# Reshaping a nanobody against a MoaD/ThiS family protein

The target was a MoaD/ThiS family protein, one of the small sulfur carriers with a ubiquitin-like fold.

Target sequence: MLVRVLLFAACRRAVENKDSIVVEVPAELDNDGREYCTVETLRKRLPEVLQKLAAHSAVAVNLEYAEAWQRVYSQDEVALIPPVSGG

Starting nanobody: DVQLQASGGGSVQAGGSLRLSCVASQNIDDLYLMGWYRQVPGSQRERVALIYGHSGNYAGSVEGRFTISRDNAKNSIYLQMNNLKPEDSAVYYCRAWGGGSYWGQGTQVTVSS

Computed backbone of the complex, before any changes:
Amino acid sequence: MLVRVLLFAACRRAVENKDSIVVEVPAELDNDGREYCTVETLRKRLPEVLQKLAAHSAVAVNLEYAEAWQRVYSQDEVALIPPVSGG
Amino acid sequence: DVQLQASGGGSVQAGGSLRLSCVASQNIDDLYLMGWYRQVPGSQRERVALIYGHSGNYAGSVEGRFTISRDNAKNSIYLQMNNLKPEDSAVYYCRAWGGGSYWGQGTQVTVSS
Repeated sequence: MLVRVLLFAACRRAVENKDSIVVEVPAELDNDGREYCTVETLRKRLPEVLQKLAAHSAVAVNLEYAEAWQRVYSQDEVALIPPVSGG
Repeated sequence: DVQLQASGGGSVQAGGSLRLSCVASQNIDDLYLMGWYRQVPGSQRERVALIYGHSGNYAGSVEGRFTISRDNAKNSIYLQMNNLKPEDSAVYYCRAWGGGSYWGQGTQVTVSS
């Protein structure tokens, strides 16, 4: 399945300032036959250039912070949220 | 709850510019993510632009024409919309995240050819 990941700050710079990337991840099926993956699986499939940054970043699903076990569907808005520096 | 007040909508001719403002009821230092969505009647709201700190993220349809900015001292974000097109006509909504998800009231943008 394909998942679009929105990028900010250092994560965006790491991919030539693109606003998002598309990540191919292995899909599971829910009880209704819809494809999903977990946040944990998505993290493992991020491009290598993002892996170090992602280790210190939260994942948001529909732009709300998500747990590692939380399901991601193809229509969801996913974002990689780096730590806030200063405030 | 956080309240968001959007303003700056109006009518312009194609190629024109508008600046939208969104003021939060509390300190936006506590709002990790803010942005703008838009809705045309009969459609779902679509993401236009988001801001995290000072880092903007844009929908492809507005890339290079719109600029999102943040002013923590004024508890505000702004959307500078340049080179407006008729397809940019919509109700624009401010949205924020911080301990929850919050929506502002819409402001109408109308772009005539």

The target site centred on a hydrophobic patch of Phe8, Leu63, Ile81, Pro82 and Val84, bordered by exposed loop backbone and the charged Arg12, Arg13, Asp19, Glu64 and Glu77. Numbering is sequential along each chain and follows no antibody scheme. Nothing was measured at the bench; structures and binding outcomes alike were computed.

## Round 1: glutamine in place of Ser55

Ser55, in the binder's CDR2, lay against target Phe8 and Ala9 and hydrogen-bonded to the Ala9 backbone. Glutamine gave a predicted loss. No reliable pose emerged, but its longer side chain may have overshot that backbone partner.

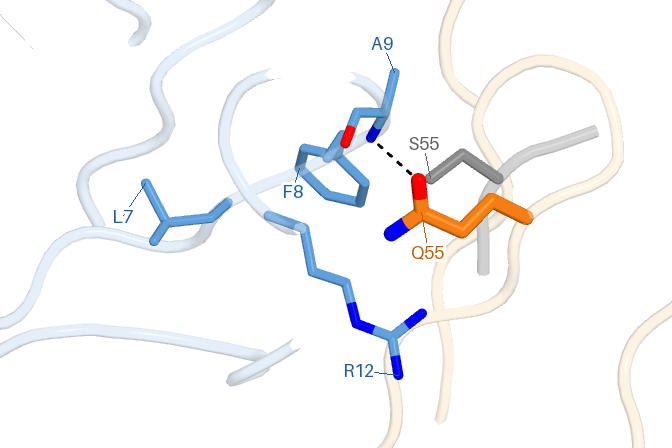
Glutamine (orange) in place of Ser55 (gray), with target Phe8, Ala9 and Arg12 (blue). Only one of the repeated predictions is pictured each time, with dashes for its possible hydrogen bonds; the text follows the consensus of the predictions, so the two can differ.

## Round 2: glutamate in place of Ser55

The same serine, beside target Phe8 and Ala9, became an acid. Computed binding went down sharply, leaving the pose uncertain. A carboxylate shielded from water without a well-placed partner could explain the cost.

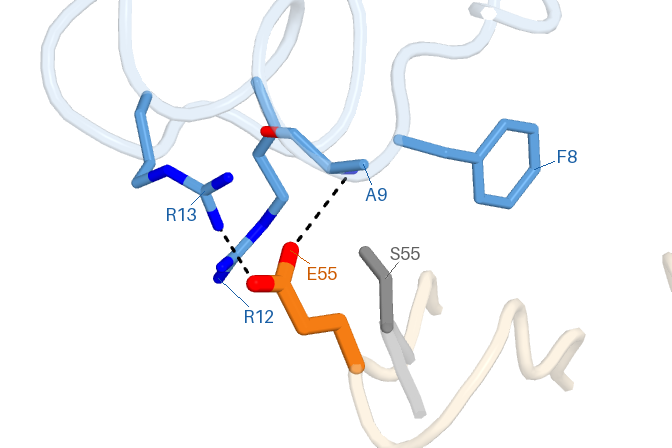
Glutamate in place of Ser55, with target Phe8, Ala9, Arg12 and Arg13.

## Round 3: alanine in place of Gly56

The binder's Gly56 only grazed target Arg12 and Asp19. Alanine came out behind in the prediction, without a dependable structure. Such light contacts explained little; CDR2 may have needed a backbone conformation that favors glycine.

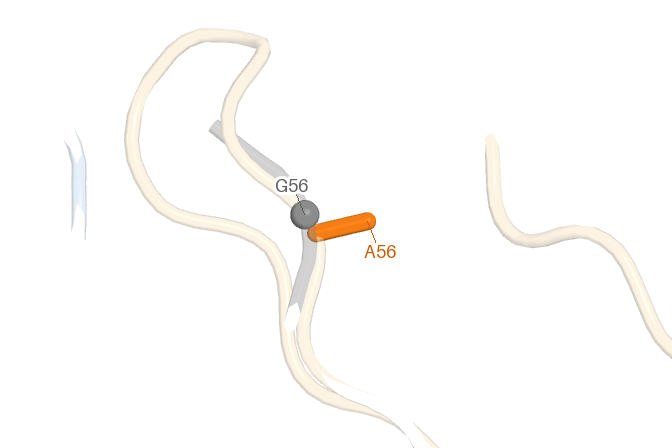
Alanine in place of Gly56, with no target residue near enough to draw.

## Round 4: asparagine, leucine, phenylalanine and threonine in place of Tyr32, Asn57, Tyr58 and Ser101

In CDR1, Tyr32 hydrogen-bonded to the target's Leu63 backbone and leaned on its Tyr65. In CDR2, Asn57 bonded to the backbones of target Leu7 and Asp19. Tyr58 and CDR3's Ser101 merely brushed target Asp19 and Glu64, respectively.

The set was predicted to be severely damaging. Lost backbone hydrogen bonds were a plausible cause, although the variant could not be placed reliably.

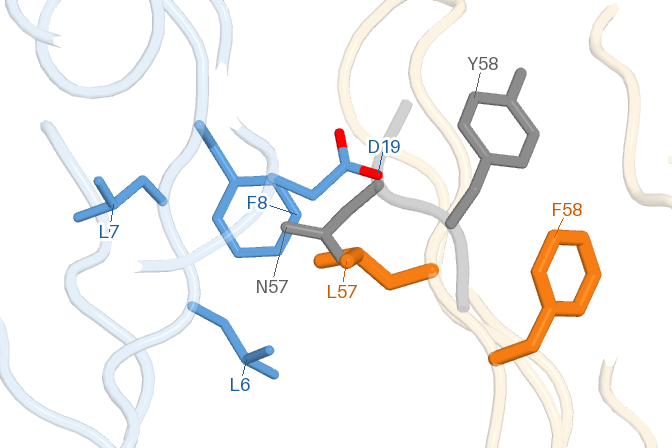
Leucine and phenylalanine in place of Asn57 and Tyr58, with target Leu7, Phe8 and Asp19.

## Round 5: phenylalanine, isoleucine, arginine and isoleucine in place of Tyr52, Ser55, Asn57 and Tyr58

CDR2's Tyr52 nestled among target Phe8, Ile81, Pro82 and Val84, hydrogen-bonding to the backbones of the last two. The other three residues faced the target's Leu7–Ala9 loop and Asp19.

A large predicted loss followed, with no trustworthy pose. Removing several hydrogen-bonding groups at once probably hurt, but no single change could be blamed.

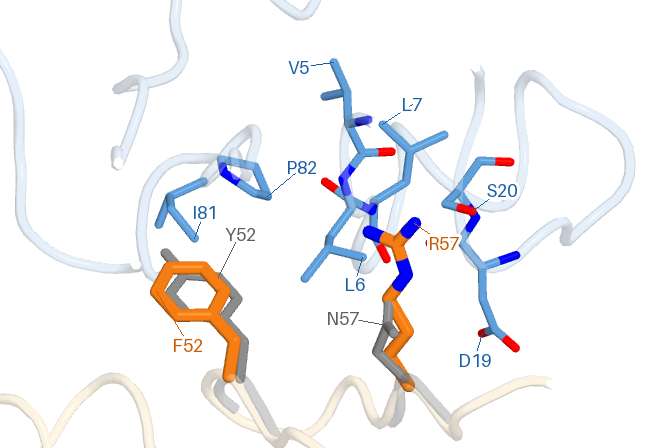
Phenylalanine and arginine in place of Tyr52 and Asn57, overlaid on the earlier pose, with target Leu7, Asp19 and Pro82.

## Round 6: valine in place of Asn57

Besides its two backbone bonds, Asn57 rested against target Phe8 and Asp19. Valine alone was predicted to destabilize the complex. Its contacts were unresolved, but its side chain cannot form hydrogen bonds, which suggested that the amide mattered.

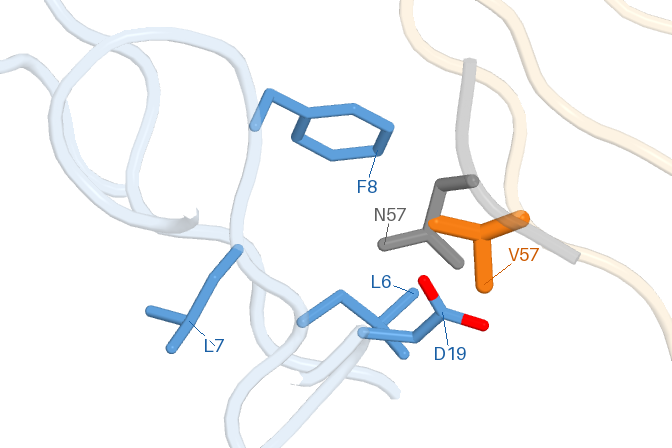
Valine in place of Asn57, with target Leu7, Phe8 and Asp19.

## Round 7: valine, leucine, phenylalanine and isoleucine in place of Leu50, Tyr52, Ser55 and Asn57

CDR2's Leu50 covered target Phe8 and Leu63, while the other three all hydrogen-bonded to target backbone. This variant came out far behind in the prediction and had no convincing placement. Added hydrophobicity apparently could not replace shape fit and polar pairing.

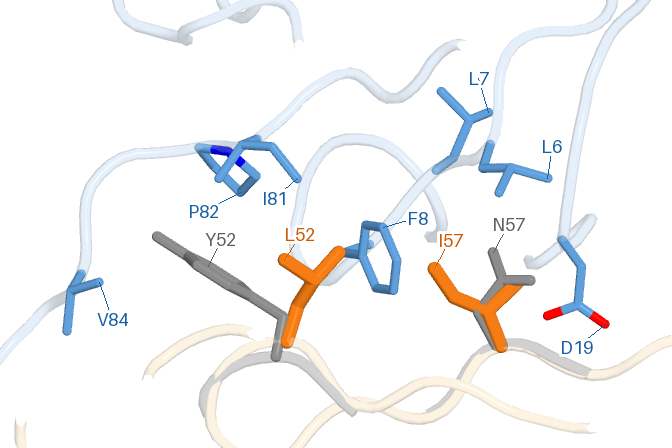
Leucine and isoleucine in place of Tyr52 and Asn57, overlaid on the earlier pose, with target Phe8, Asp19 and Pro82.

## Round 8: glutamine and aspartate in place of Ser55 and Tyr58

Ser55 held the target's Ala9 backbone, and Tyr58 skimmed its Asp19. Computed binding dropped steeply, where glutamine alone had brought a more moderate loss. The geometry was uncertain, but the aspartate may have repelled target Asp19. The starting design remained the running best.

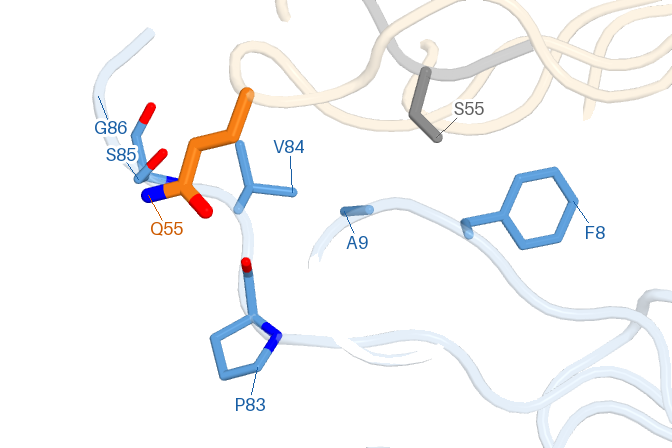
Glutamine in place of Ser55, overlaid on the earlier pose, with target Phe8, Ala9 and Val84.

## Round 9: glutamate in place of Gly53

Gly53 in CDR2 had no lasting contact with the target. Glutamate produced a predicted gain and entered the running best. It packed against target Val84, and the binder's Tyr58 gained a backbone hydrogen bond to target Asp19. With no new salt bridge, the benefit probably came from packing or a steadier loop.

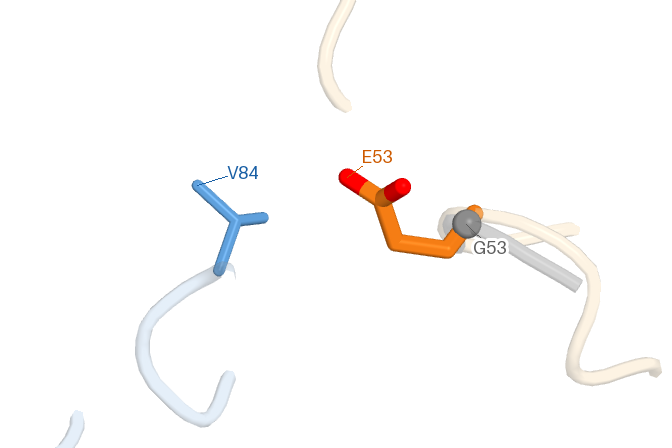
Glutamate in place of Gly53, with target Val84.

## Round 10: phenylalanine in place of Tyr32

Tyr32 still bonded to the target's Leu63 backbone and touched its Tyr65. Without the hydroxyl, computed binding went down. The ring met target Tyr65 and Ile81, but that packing seemingly did not repay the missing hydrogen bond.

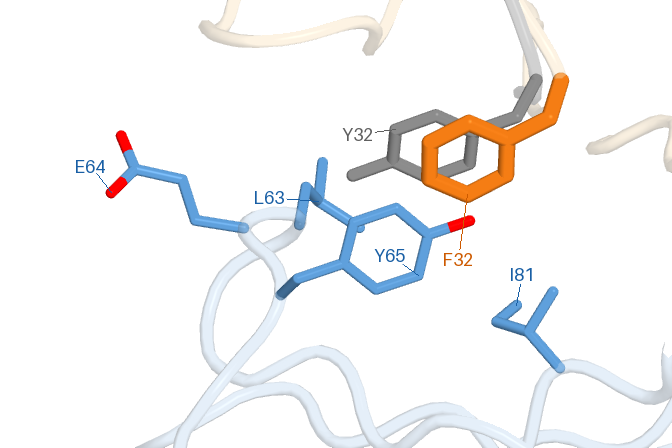
Phenylalanine in place of Tyr32, with target Leu63, Tyr65 and Ile81.

## Round 11: methionine in place of Tyr32

A flexible chain replaced the same tyrosine beside target Leu63 and Tyr65. The predicted loss was large, and the pose doubtful. Giving up the rigid ring as well as the hydroxyl may have compounded the cost.

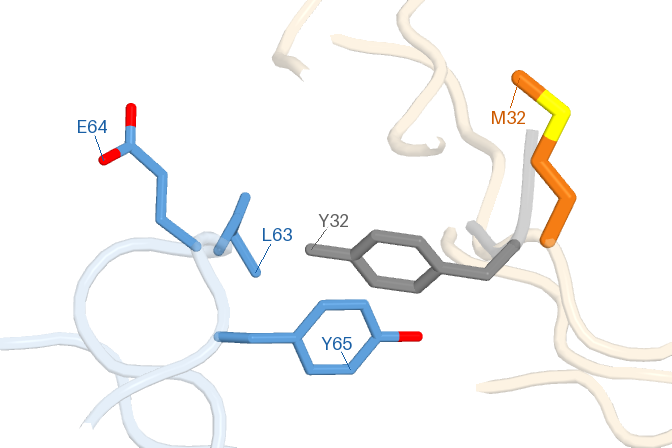
Methionine in place of Tyr32, with target Leu63, Glu64 and Tyr65.

## Round 12: threonine in place of Ser55

In the running best, Ser55 touched target Ala9 and bonded to its backbone. Threonine was predicted to be damaging. It contacted target Phe8 and Ala9 without that bond, perhaps because its methyl group reoriented the hydroxyl. Binder Tyr52 gained a bond to target Val84, but Tyr58 lost its link to target Asp19.

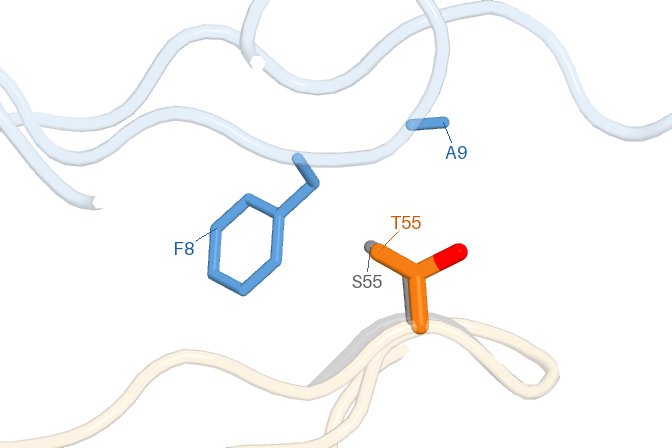
Threonine in place of Ser55, with target Phe8 and Ala9.

## Round 13: valine and leucine in place of Tyr32 and Trp97

Both aromatics engaged one target loop, Tyr32 at Leu63 and Tyr65, and CDR3's Trp97 at Leu63 and Glu64. The pair came out ahead in the prediction and was carried forward.

Val32 now met target Val84, and Leu97 settled against target Tyr65 and Ile81. Hydrogen bonds formed from binder Tyr52 to target Pro83 and Val84, and from Gly56 to target Arg12. Those from Tyr37 to target Glu77 and Ser55 to target Ala9 disappeared. The smaller side chains may have let the nanobody reseat, though neither change was tested alone.

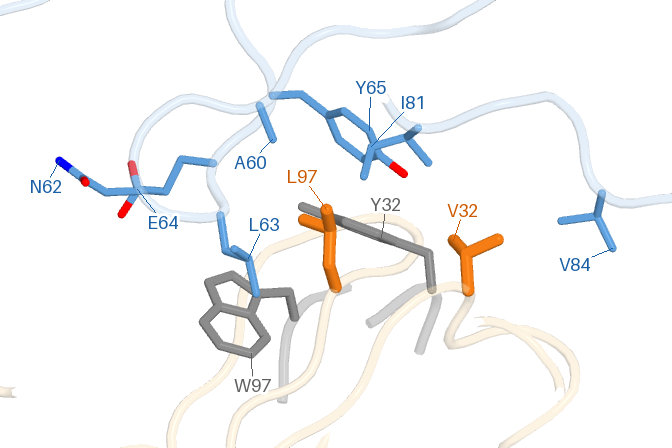
Valine and leucine in place of Tyr32 and Trp97, with target Leu63, Tyr65, Ile81 and Val84.

## Round 14: histidine, threonine, tyrosine and isoleucine in place of Gly56, Tyr58, Arg95 and Leu97

Gly56 and Tyr58 made backbone hydrogen bonds to target Arg12 and Asp19. CDR3's Arg95 bonded to the target's Asn62 and Leu63 backbones and formed a salt bridge with its Glu64, while Leu97 touched target Tyr65 and Ile81.

The combination was predicted to destabilize the complex greatly. Although binder Tyr37 regained target Glu77, the changed residues lost their links to target Asp19, Asn62, Glu64 and Ile81, which together likely outweighed that recovery.

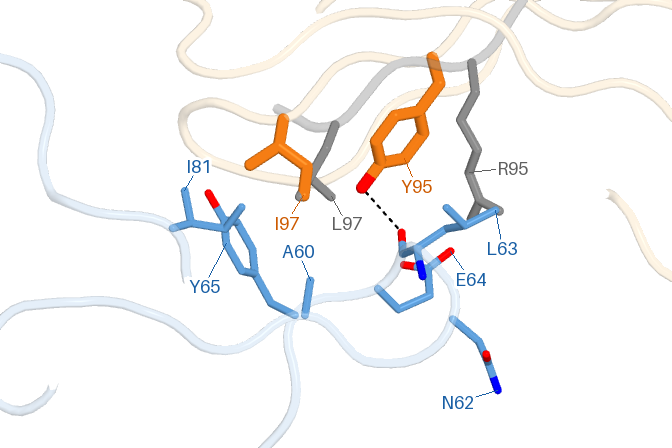
Tyrosine and isoleucine in place of Arg95 and Leu97, with target Asn62, Leu63, Glu64 and Tyr65.

## Round 15: histidine in place of Tyr52

Tyr52 lay against target Phe8, Ala9 and Pro82 and bonded to the backbone from Pro82 to Val84. Histidine was predicted to be tolerated, with essentially no difference, so the running best kept tyrosine. The smaller ring retained target Phe8 and Pro82, and binder Ser55 recovered its bond to target Ala9, possibly offsetting the bonds lost.

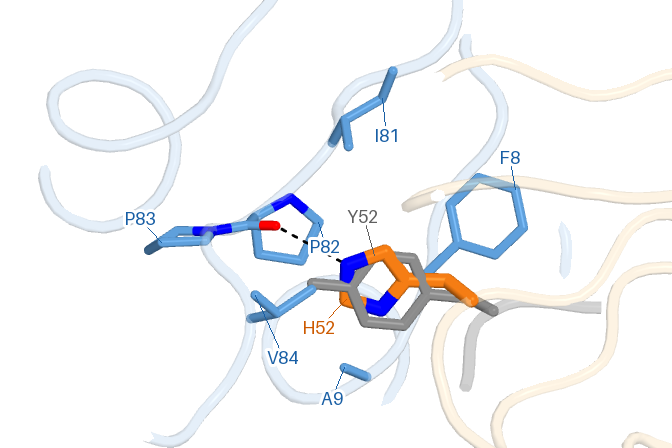
Histidine in place of Tyr52, with target Phe8, Pro82, Pro83 and Val84.

## Round 16: glycine, glutamate, isoleucine and phenylalanine in place of Leu50, Tyr52, Ser55 and Tyr58

Leu50 and Tyr52 both covered target Phe8, while Ser55 and Tyr58 bonded to target Arg12 and Asp19. Computed binding fell a long way, and no credible pose remained. Stripping hydrophobic cover while introducing a charge beside it was a likely contributor.

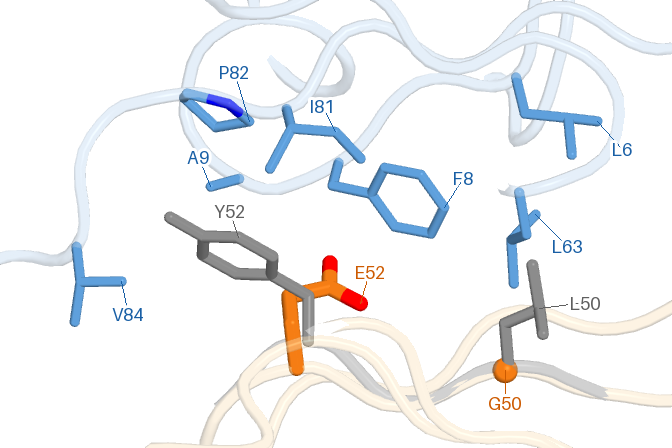
Glycine and glutamate in place of Leu50 and Tyr52, overlaid on the earlier pose, with target Phe8, Leu63 and Pro82.

## Round 17: glutamate in place of Ser55

By now Ser55 hydrogen-bonded to target Arg12 rather than Ala9. Glutamate was predicted to be advantageous and joined the running best. It formed a salt bridge with target Arg12 and bonded to the Ala9 backbone, while binder Gly56 released that arginine.

The same change had caused a large predicted loss in round 2. The intervening changes had presumably positioned the loop so that the carboxylate could pair productively.

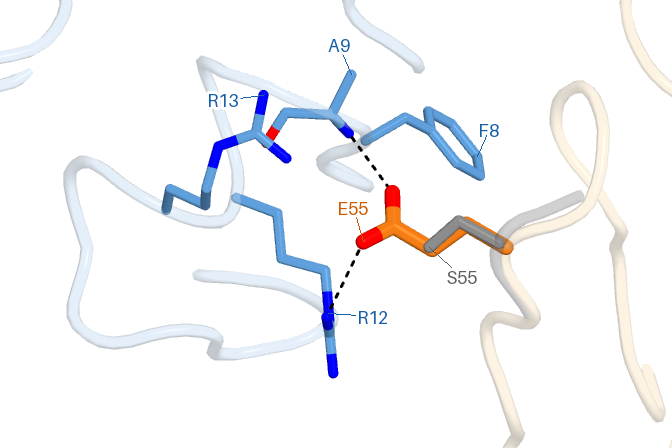
Glutamate in place of Ser55, with target Ala9, Arg12 and Arg13.

## Round 18: leucine, phenylalanine, tyrosine and arginine in place of Met34, Tyr52, His54 and Gly99

Tyr52 touched target Phe8, Ala9 and Pro82 and bonded to the Pro82 and Pro83 backbones. Met34, His54 and Gly99, one in each CDR, made no persistent target contact.

Computed binding went up, and all four changes were kept. Phe52 preserved the packing without the hydrogen bonds, Glu53 gained a bond to the target's Ser85 backbone, and Val32 lost contact with target Ile81. The other three new residues stayed off the target, so the contacts did not clearly explain the gain.

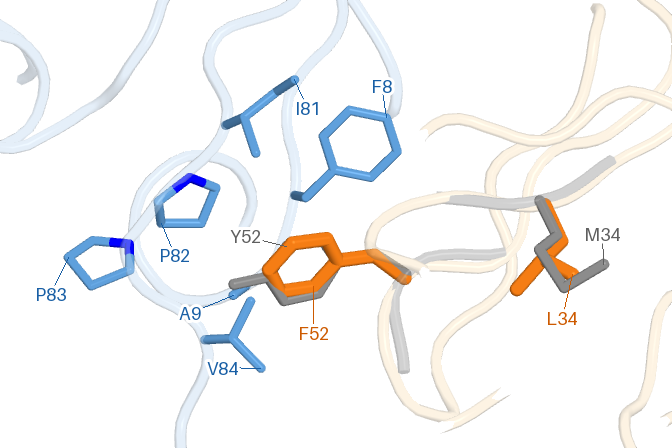
Phenylalanine and leucine in place of Tyr52 and Met34, with target Phe8, Ala9 and Pro82.

## What this target wants from a binder

The overall best design combined the changes of rounds 9, 13, 17 and 18. It came out far ahead of the start in the prediction, with a confidently modelled interface.

Final nanobody: DVQLQASGGGSVQAGGSLRLSCVASQNIDDLVLLGWYRQVPGSQRERVALIFEYEGNYAGSVEGRFTISRDNAKNSIYLQMNNLKPEDSAVYYCRALGRGSYWGQGTQVTVSS

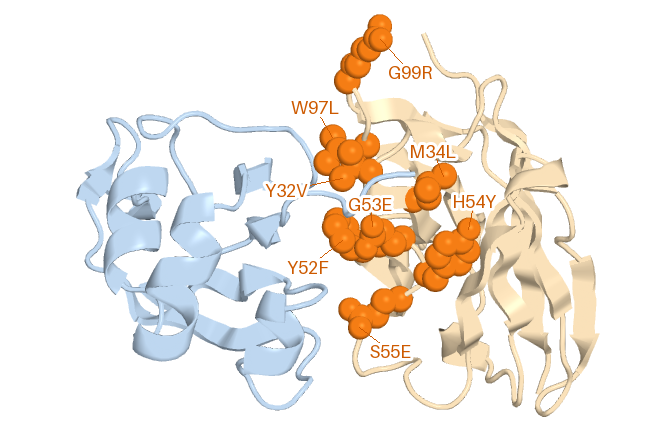
The final complex, with the target pale blue, the binder pale orange and the changed side chains as orange spheres.

The predictions favored hydrophobic cover for target Phe8 and Leu63, supplied by binder Leu33 and Leu50, with a ring at position 52 against target Phe8 and Pro82. Tyrosine, histidine and, alongside other changes, phenylalanine all served there. The smaller aliphatics Val32 and Leu97 were favored as a pair.

Around that core, they favored polar partners: binder Asn57 for the target's Leu7 and Asp19 backbones, Arg95 for its Asn62 backbone, and Glu53 beside its Val84 and Ser85. Framework Arg47, never varied, paired with target Glu77. Glu55 ultimately bridged target Arg12 and Arg13, but was favored only after other changes had reshaped the interface.

The predictions argued against enlarging Gly56, swapping Tyr32 alone for phenylalanine or methionine, and replacing the polar side chains at binder positions 55 and 57 with hydrophobic ones.